Side-chain preferences of a minibinder against a YlxP-like protein

The target is a YlxP-like protein from Clostridiaceae: MKILVMEITMRVSFVNSLKEKRMILRSIRDKLKNKFNISIAETGDNDNHKSIVLGLCSVSSDKNVLENTSEKIISFIEENLDGEIIDIYSEIEHY

The starting design is a 90-residue helical minibinder: SMQLMMSVVLAPIKRQIPELQEMIKTASGEDLEEAKRLIEEHKVAKEQLEKVLAAMDAGESDDPEADEEVLEAAVASLALASMLLKKHNQ

Structure prediction before any mutation:
């Protein structure tokens, strides 16, 4: 069994409040959970309304499935986030 | 399934505790404080994942929303520590 671990940092510079940020975060998180077989949570910058940091994982016996999933997650965020990705951490580990 | 995800996430959580403890010996400043915090978060996540997995194996798990919160906390801790350890070891 293999595990994909990602952390994705996004800039949402137009956002002016933590309430507005939380709405955007919940929207992209819910869309990701509906589209992909993943577990996902906010991992940082909780008190910074200009950035969103998401941690996620996915499991498969097939490394190619996980590589494809990571690419699709990045593309999905680029298409659905009103903002930009500024950093990506991604690793696949065997467990 | 949530049970499978929890069992697979548990392994790297357990592995990272000694890795973070080793990092403390050479880390300083904010990275040192973050590593200390993540060790405690990993210990809590490990204990909670083990409790939920044991309850699932016994057929006693009855609150899937609480179980999902345990998994989500573990995922957050795992992702943060993975990134911190990679940064420190580079």
């Amino acid at each position: 069994m293999k595990i994909l671990v990602m952390e994705i940092t996004m800039r949402v510079s137009f956002v002016n409040s933590l309430k507005e940020k939380r709405m955007i975060l919940r929207s992209i998180r819910d869309k990701l959970k509906n589209k992909f077989n993943i577990s996902i949570a906010e991992t940082g910058d909780n008190d910074n309304h200009k950035s969103i940091v998401l941690g996620l994982c996915s499991v498969s016996s097939d490394k190619n499935v996980l590589e494809n999933t990571s690419e699709k997650i990045i593309s999905f965020i680029e298409e659905n986030l009103d903002g930009e990705i500024i950093d990506i951490y991604s690793e696949i580990e065997h467990y | 399934s949530m049970q499978l995800m929890m069992s697979v996430v548990l392994a790297p959580i357990k592995r990272q505790i000694p890795e973070l403890q080793e990092m403390i010996k050479t880390a300083s400043g904010e990275d040192l404080e973050e590593a200390k915090r993540l060790i405690e978060e990993h210990k809590v996540a490990k204990e909670q994942l083990e409790k939920v997995l044991a309850a699932m194996d016994a057929g006693e798990s009855d609150d899937p929303e609480a179980d999902e919160e345990v998994l989500e906390a573990a995922v957050a801790s795992l992702a943060l520590a993975s990134m911190l350890l990679k940064k420190h070891n580079q």

The site lies mainly on the target's β-strands. It combines nonpolar residues (Ile3, Val5, Cys57, Val59), the tyrosines Tyr89 and Tyr95, and acidic residues (Glu7, Asp87, Glu91, Glu93), while a target helix contributes Arg29 and Lys33. The binder meets this surface with helices 1 and 3. All structures and outcomes here are computed predictions, not assay measurements. Each variant is made from, and compared with, the working design, meaning the best one so far.

1. As far as binding the target goes, L71Q+V75S is predicted to be detrimental. In helix 3 of the starting design, Leu71 rests against target Ser39, and Val75 against target Ser39, Leu56 and Cys57. The variant cannot be placed reliably on the target. Both replacements exchange nonpolar side chains for polar ones, which probably weakens this packing.

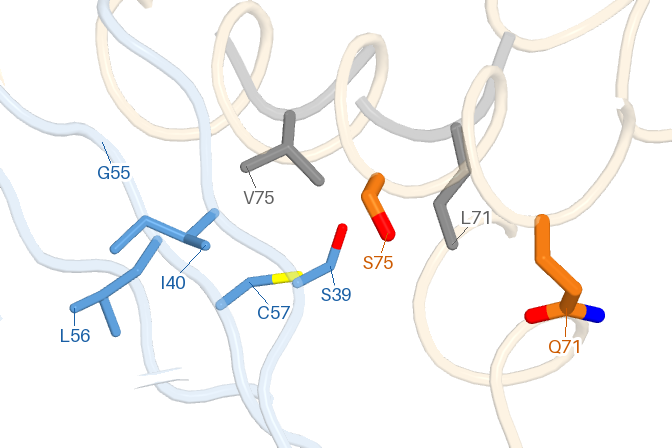
V75S and L71Q, overlaid on the earlier pose near target Ser39, Leu56 and Cys57, with old side chains gray, new ones orange and target residues blue. These views use one predicted model apiece and draw its polar contacts as dashes; the text goes by what most predictions agree on, which may be fewer bonds.

2. The predicted affinity of A76T+S82A, set against the working design, comes out behind. Binder Ala76 originally touches target Thr43, and binder Ser82 touches target Tyr89. A branched threonine may crowd the first contact, and alanine removes a hydroxyl from the second, but without a dependable model of the complex neither explanation can be confirmed.

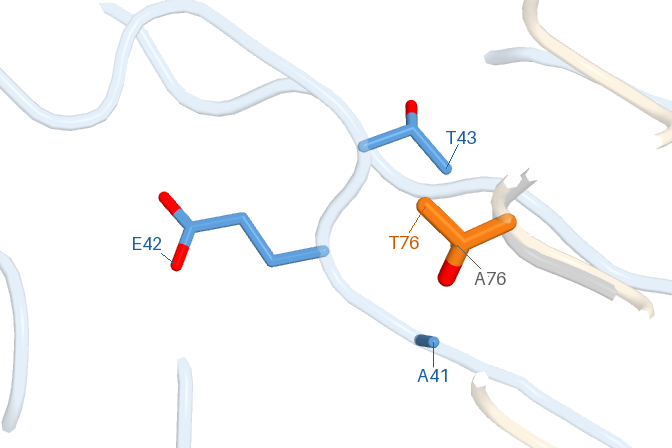
A76T beside target Ala41, Glu42 and Thr43.

3. The A11Y+V75A variant loses affinity in the calculation, and its binding mode is uncertain. Tyrosine adds bulk where Ala11 of helix 1 meets target Tyr95, while alanine shortens the side chain lying on target Ser39, Leu56 and Cys57. Crowding at one position or a gap at the other could be responsible.

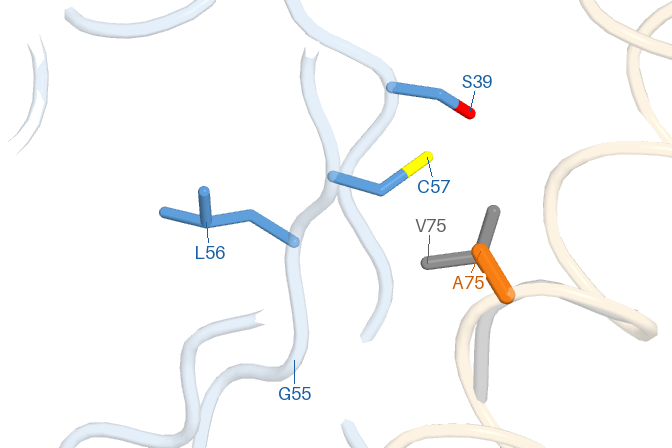
V75A, overlaid on the earlier pose near target Ser39, Leu56 and Cys57.

4. Variant E68Y+E72P shows a predicted loss in affinity. Both binder glutamates form salt bridges with target Lys33, and the variant, which has no convincing bound arrangement, lacks both charges. Proline may also distort helix 3, since it cannot donate a backbone hydrogen bond.

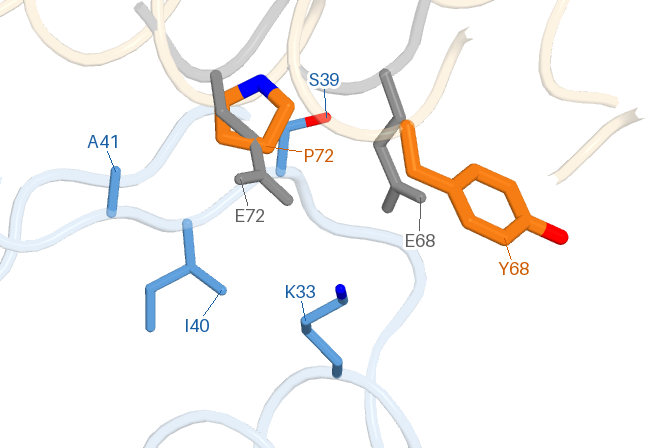
E72P and E68Y near target Lys33, Ser39, Ile40 and Ala41.

5. For binding, L80R is predicted to be strongly beneficial. Leu80 in helix 3 lies against target Thr43, whereas arginine reaches target Glu7, packing against it and forming a salt bridge. Pairing a long, positive side chain with this carboxylate is the likely source of the gain. L80R enters the working design.

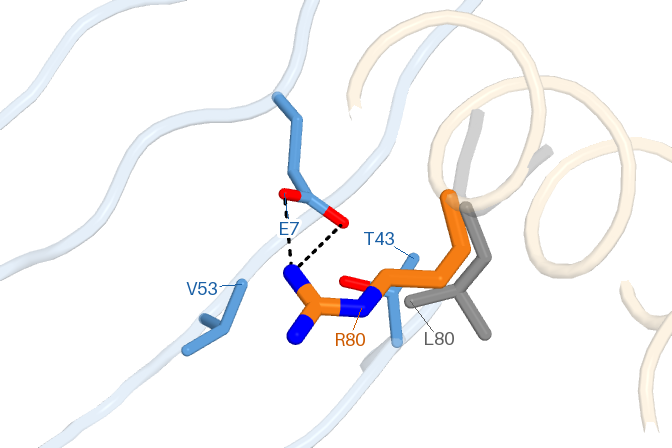
L80R near target Glu7, Thr43 and Val53.

6. The computed affinity of E68Q+R80N comes out far behind. Neutral amides replace the binder charges that pair with target Lys33 and Glu7, and no reliable complex emerges. Losing these salt bridges plausibly explains the decline, although their shares cannot be separated.

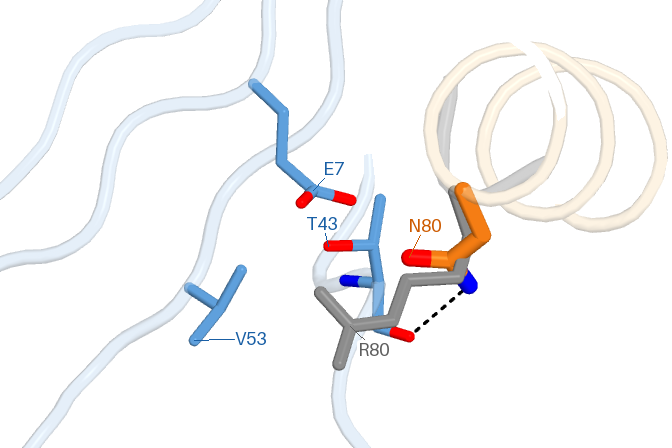
R80N near target Glu7, Thr43 and Val53.

7. The R80Y variant loses predicted affinity. Tyrosine only grazes target Glu7 and Thr43, and the salt bridge to Glu7 disappears. This single replacement suggests that, in the current background, positive charge serves binder position 80 better than bulk alone.

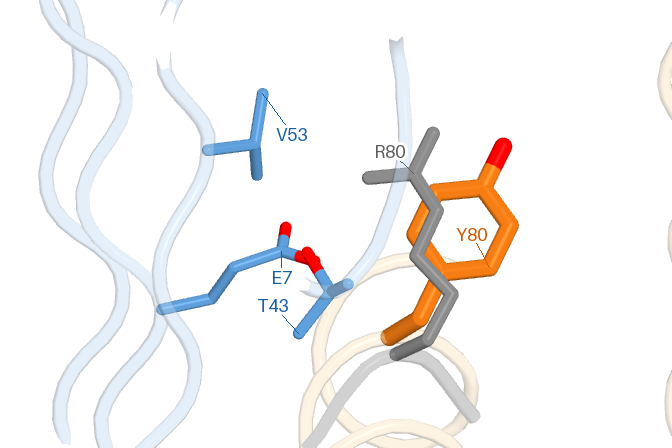
R80Y near target Glu7, Thr43 and Val53.

8. Variant A79V+M83R shows a computed gain in affinity. Binder Ala79 touches only target Gly55, while valine also reaches Val5, Glu7 and Thr43, apparently filling spare room over the glycine. Binder Arg83 keeps methionine's contact with target Tyr89 and forms salt bridges with target Glu7 and Asp87. Elsewhere, binder Met5 gains a contact with target Ile38, binder Ser82 gains a backbone hydrogen bond with Tyr89, and binder Arg80 gives up its bridge to Glu7. Fuller packing and charge pairing may both contribute, and both replacements are carried forward.

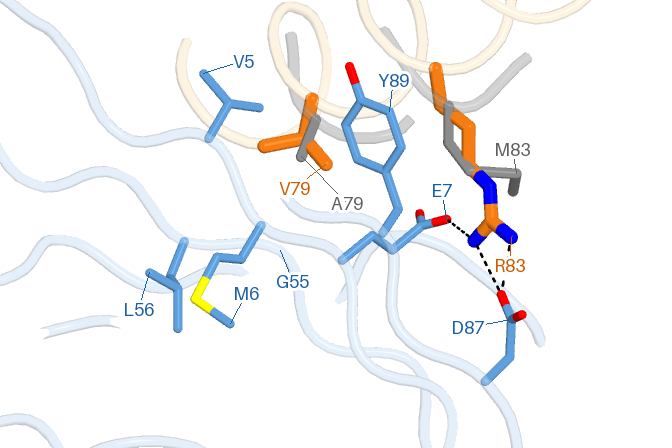
A79V and M83R among target Val5, Glu7, Gly55, Asp87 and Tyr89.

9. In the prediction, M5G+V9L is beneficial to binding. Met5 in helix 1 covers target Ile38, Ser39, Cys57 and Val59, whereas glycine merely brushes Ser39. One turn along, binder Val9 scarcely reaches target Ile3, but leucine settles against Cys57. Other contacts shift: binder Pro12, Glu72 and Val75 gain target Ile3, Ala41 and Ile40, respectively, while binder Leu71, Glu72 and Val75 lose their hold on target Ser39, Lys33 and Leu56. Leucine may take over part of methionine's role as the helices resettle. Both replacements join the working design.

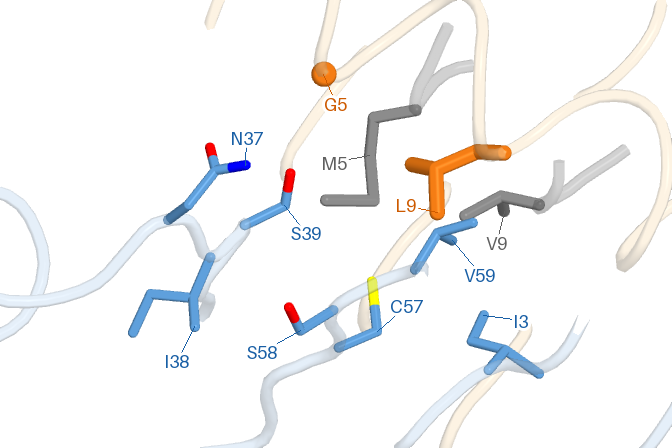
M5G and V9L near target Ile3, Ile38, Ser39, Cys57 and Val59.

10. The predicted affinity of K86M comes out about even with the working design. Methionine loses the salt bridge between binder Lys86 and target Glu91 but still lies against target Tyr89 and Glu91, suggesting that the charge is dispensable. The working design retains lysine.

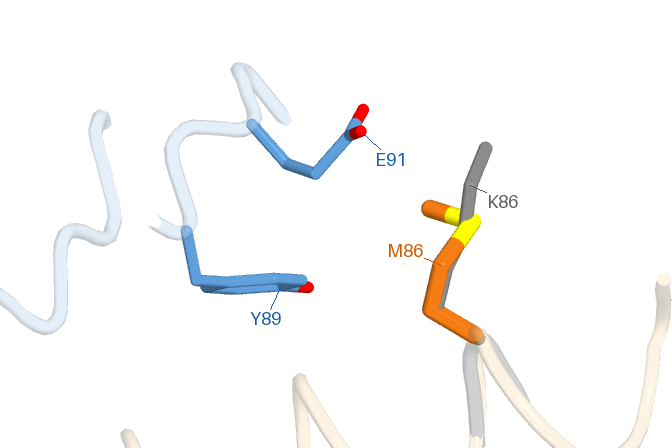
K86M beside target Tyr89 and Glu91.

11. The L71K+K86A variant loses much of its computed affinity. Binder Leu71 is already marginal at target Ser39, and lysine there finds no stable partner. Binder Ala86 loses target Glu91 and hardly reaches Tyr89. Helix 1 also rearranges: its first residues pick up target Tyr95 and Ser39, while its Val8, Ala11 and Pro12 lose target Val59, Tyr95 and Ile3, respectively. This wider disturbance may explain the loss, but cannot be assigned to either replacement.

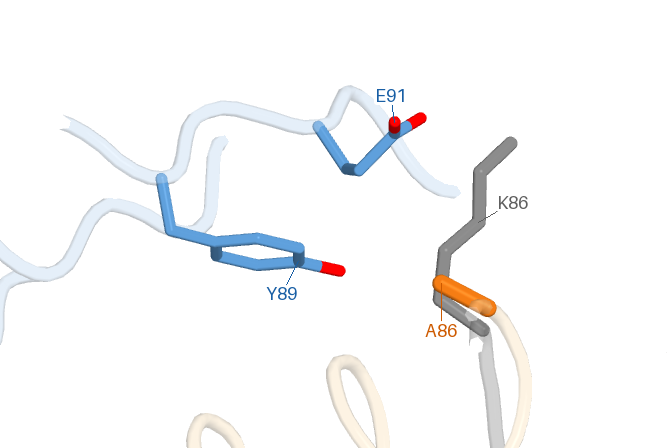
K86A beside target Tyr89 and Glu91.

12. Variant K86N shows essentially no change in predicted affinity and is not adopted. Like methionine, asparagine maintains contact with target Tyr89 and Glu91 without a salt bridge, so the position appears to accept both polar and nonpolar side chains.

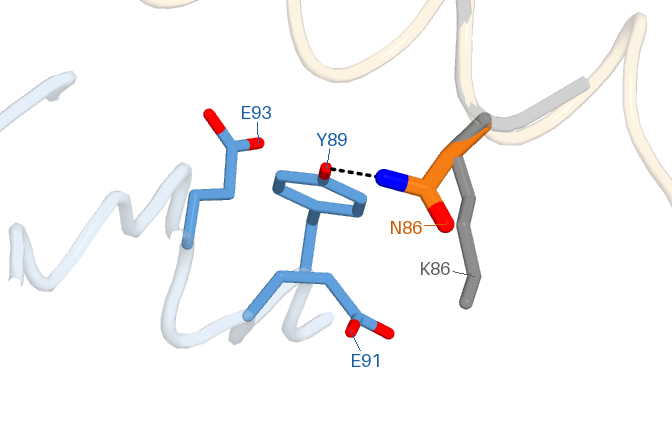
K86N near target Tyr89, Glu91 and Glu93.

13. As for binding, R15S+V79E is predicted to be severely detrimental. Binder Arg15 hydrogen-bonds to the backbone of target His94 and rests on Tyr95, contacts that serine is probably too short to keep. Glutamate at binder position 79 would bring negative charge against target Val5, Gly55 and the similarly charged Glu7. Both explanations are tentative because the variant's placement is unresolved.

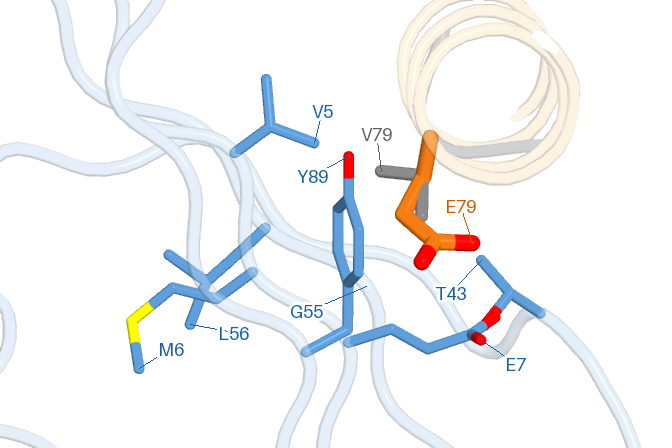
V79E, overlaid on the earlier pose near target Val5, Glu7 and Gly55.

14. The modelled affinity of E68Y comes out roughly even, and the working design is unchanged. Tyrosine packs against target Lys33 and hydrogen-bonds to it, apparently compensating for the lost salt bridge. This points toward the proline as the problem in variant 4, although the backgrounds differ.

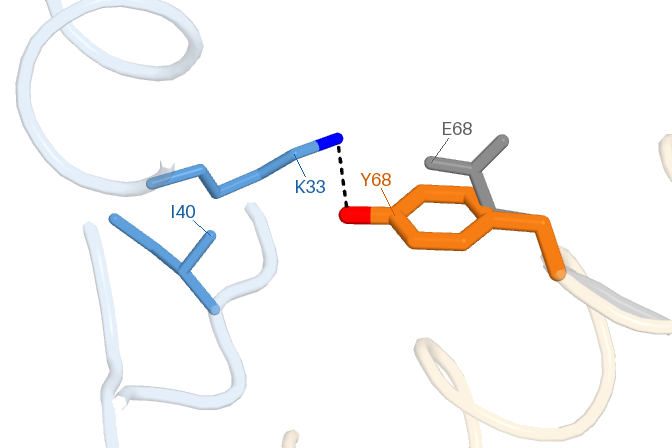
E68Y near target Lys33 and Ile40.

15. The R15E+K86I variant approximately keeps its predicted affinity and is not carried forward. Binder Glu15 still lies on target Tyr95 without the hydrogen bond to His94, and binder Ile86 touches only target Glu91. Tolerance of a charge reversal at position 15 makes V79E the likelier cause in variant 13, though serine is never tested alone.

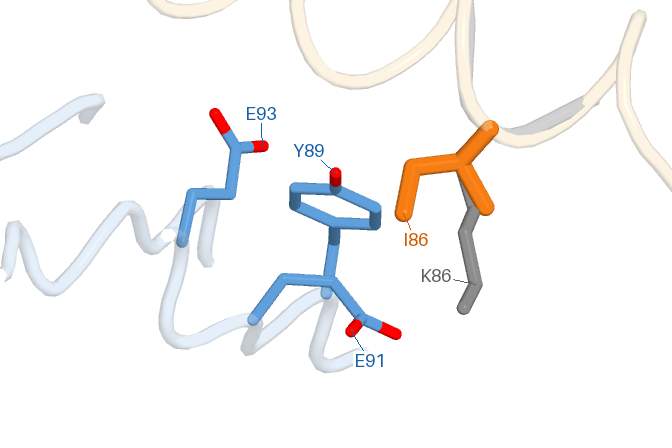
K86I near target Tyr89, Glu91 and Glu93.

16. Variant Q48G+S82H gives no appreciable change in computed affinity. Position 48, in binder helix 2, has no lasting target contact before or after. Histidine preserves serine's contact with target Val5 and a hydrogen bond to Tyr89, and packs against target Tyr89 and Glu93. This may offset the loss of serine's other hydrogen bonds, binder Arg83's bridge to target Asp87, and binder Lys86's packing. Neither replacement is kept.

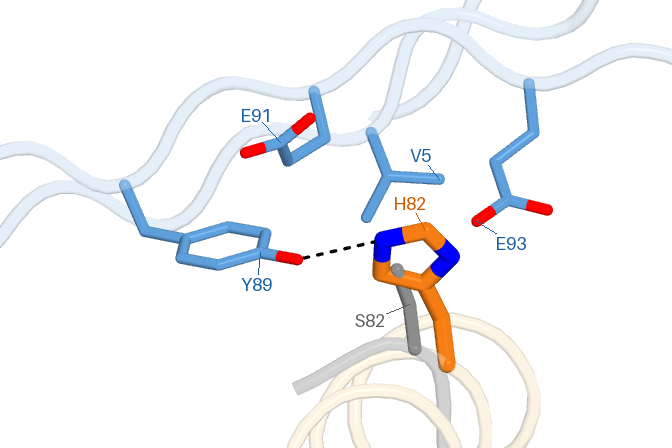
S82H among target Val5, Tyr89, Glu91 and Glu93.

17. V75Y+R83Q is expected to be highly detrimental to binding, and yields no trustworthy complex. Binder Val75 fits against target Ser39, Ile40 and Ala41, where tyrosine may be too large. Glutamine, meanwhile, cannot reproduce binder Arg83's salt bridges to target Glu7 and Asp87. Either effect could dominate.

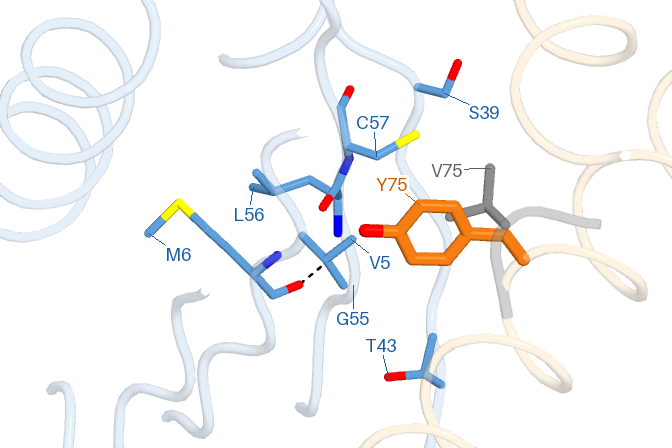
V75Y near target Ser39, Thr43, Gly55 and Cys57.

18. The predicted affinity of L78P+R83P comes out far behind. The replacements remove the leucine lying on target Cys57 and the arginine paired with target Glu7 and Asp87. The bound geometry is uncertain, and two prolines could well disrupt helix 3 itself, so the result says little about either contact.

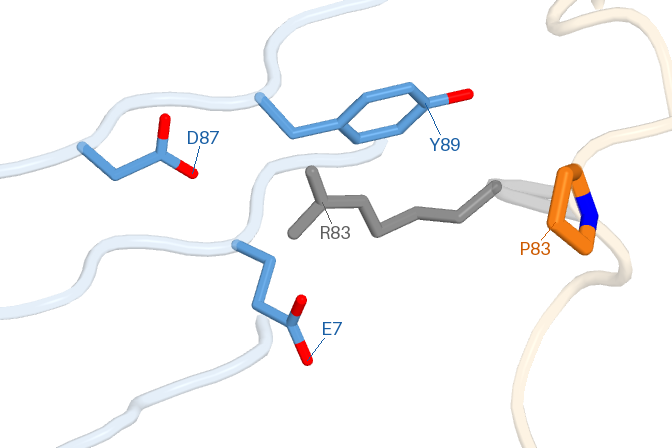
R83P, overlaid on the earlier pose near target Glu7, Asp87 and Tyr89.

19. The S82R variant loses affinity in the prediction. Arginine contacts target Val5, Tyr89 and Glu93 and forms a salt bridge with Glu93, but serine's hydrogen bonds to Tyr89 are gone. Since the tolerated histidine retains one, hydrogen bonding to Tyr89 may matter more here than added charge.

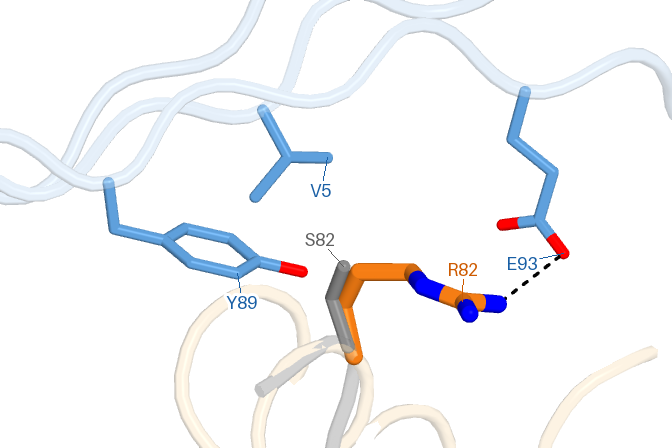
S82R near target Val5, Tyr89 and Glu93.

The best design overall is variant 9, which carries M5G+V9L+A79V+L80R+M83R and is predicted to bind far better than the start, with a confidently modelled interface. Its sequence is: SMQLGMSVLLAPIKRQIPELQEMIKTASGEDLEEAKRLIEEHKVAKEQLEKVLAAMDAGESDDPEADEEVLEAAVASLVRASRLLKKHNQ

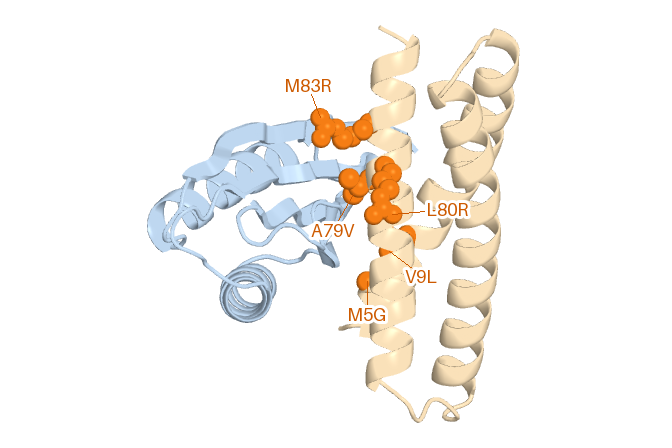
The final complex, with the target pale blue, the binder pale orange and the side chains changed by M5G+V9L+A79V+L80R+M83R as orange spheres.

The predictions favor a binder whose intact helix 3 combines close nonpolar packing with positive charge near target Glu7 and Asp87. Arginine at binder position 80 gives the only gain traced to a single replacement, although in the final model it hydrogen-bonds to the backbone of target Thr43 and binder Arg83 supplies the salt bridges. Valine suits binder positions 75 and 79, on the evidence of paired replacements, and position 82 appears to need a residue that hydrogen-bonds to target Tyr89. Binder Leu78 covers target Cys57, while binder Glu68 and Glu72 pair with target Lys33 and Arg29.

On helix 1, the predictions favor Gly5 together with Leu9, with binder Val8, Ala11 and Pro12 covering target Val59, Tyr95 and Ile3. Binder positions 15, 68 and 86 accept other side chains that maintain contact. The changes to avoid, mostly inferred from pairs, are prolines in helix 3, smaller, polar or much larger residues at 75, negative charge at 79, arginine at 82, lysine at 71 combined with alanine at 86, and removal of the arginines at 80 and 83.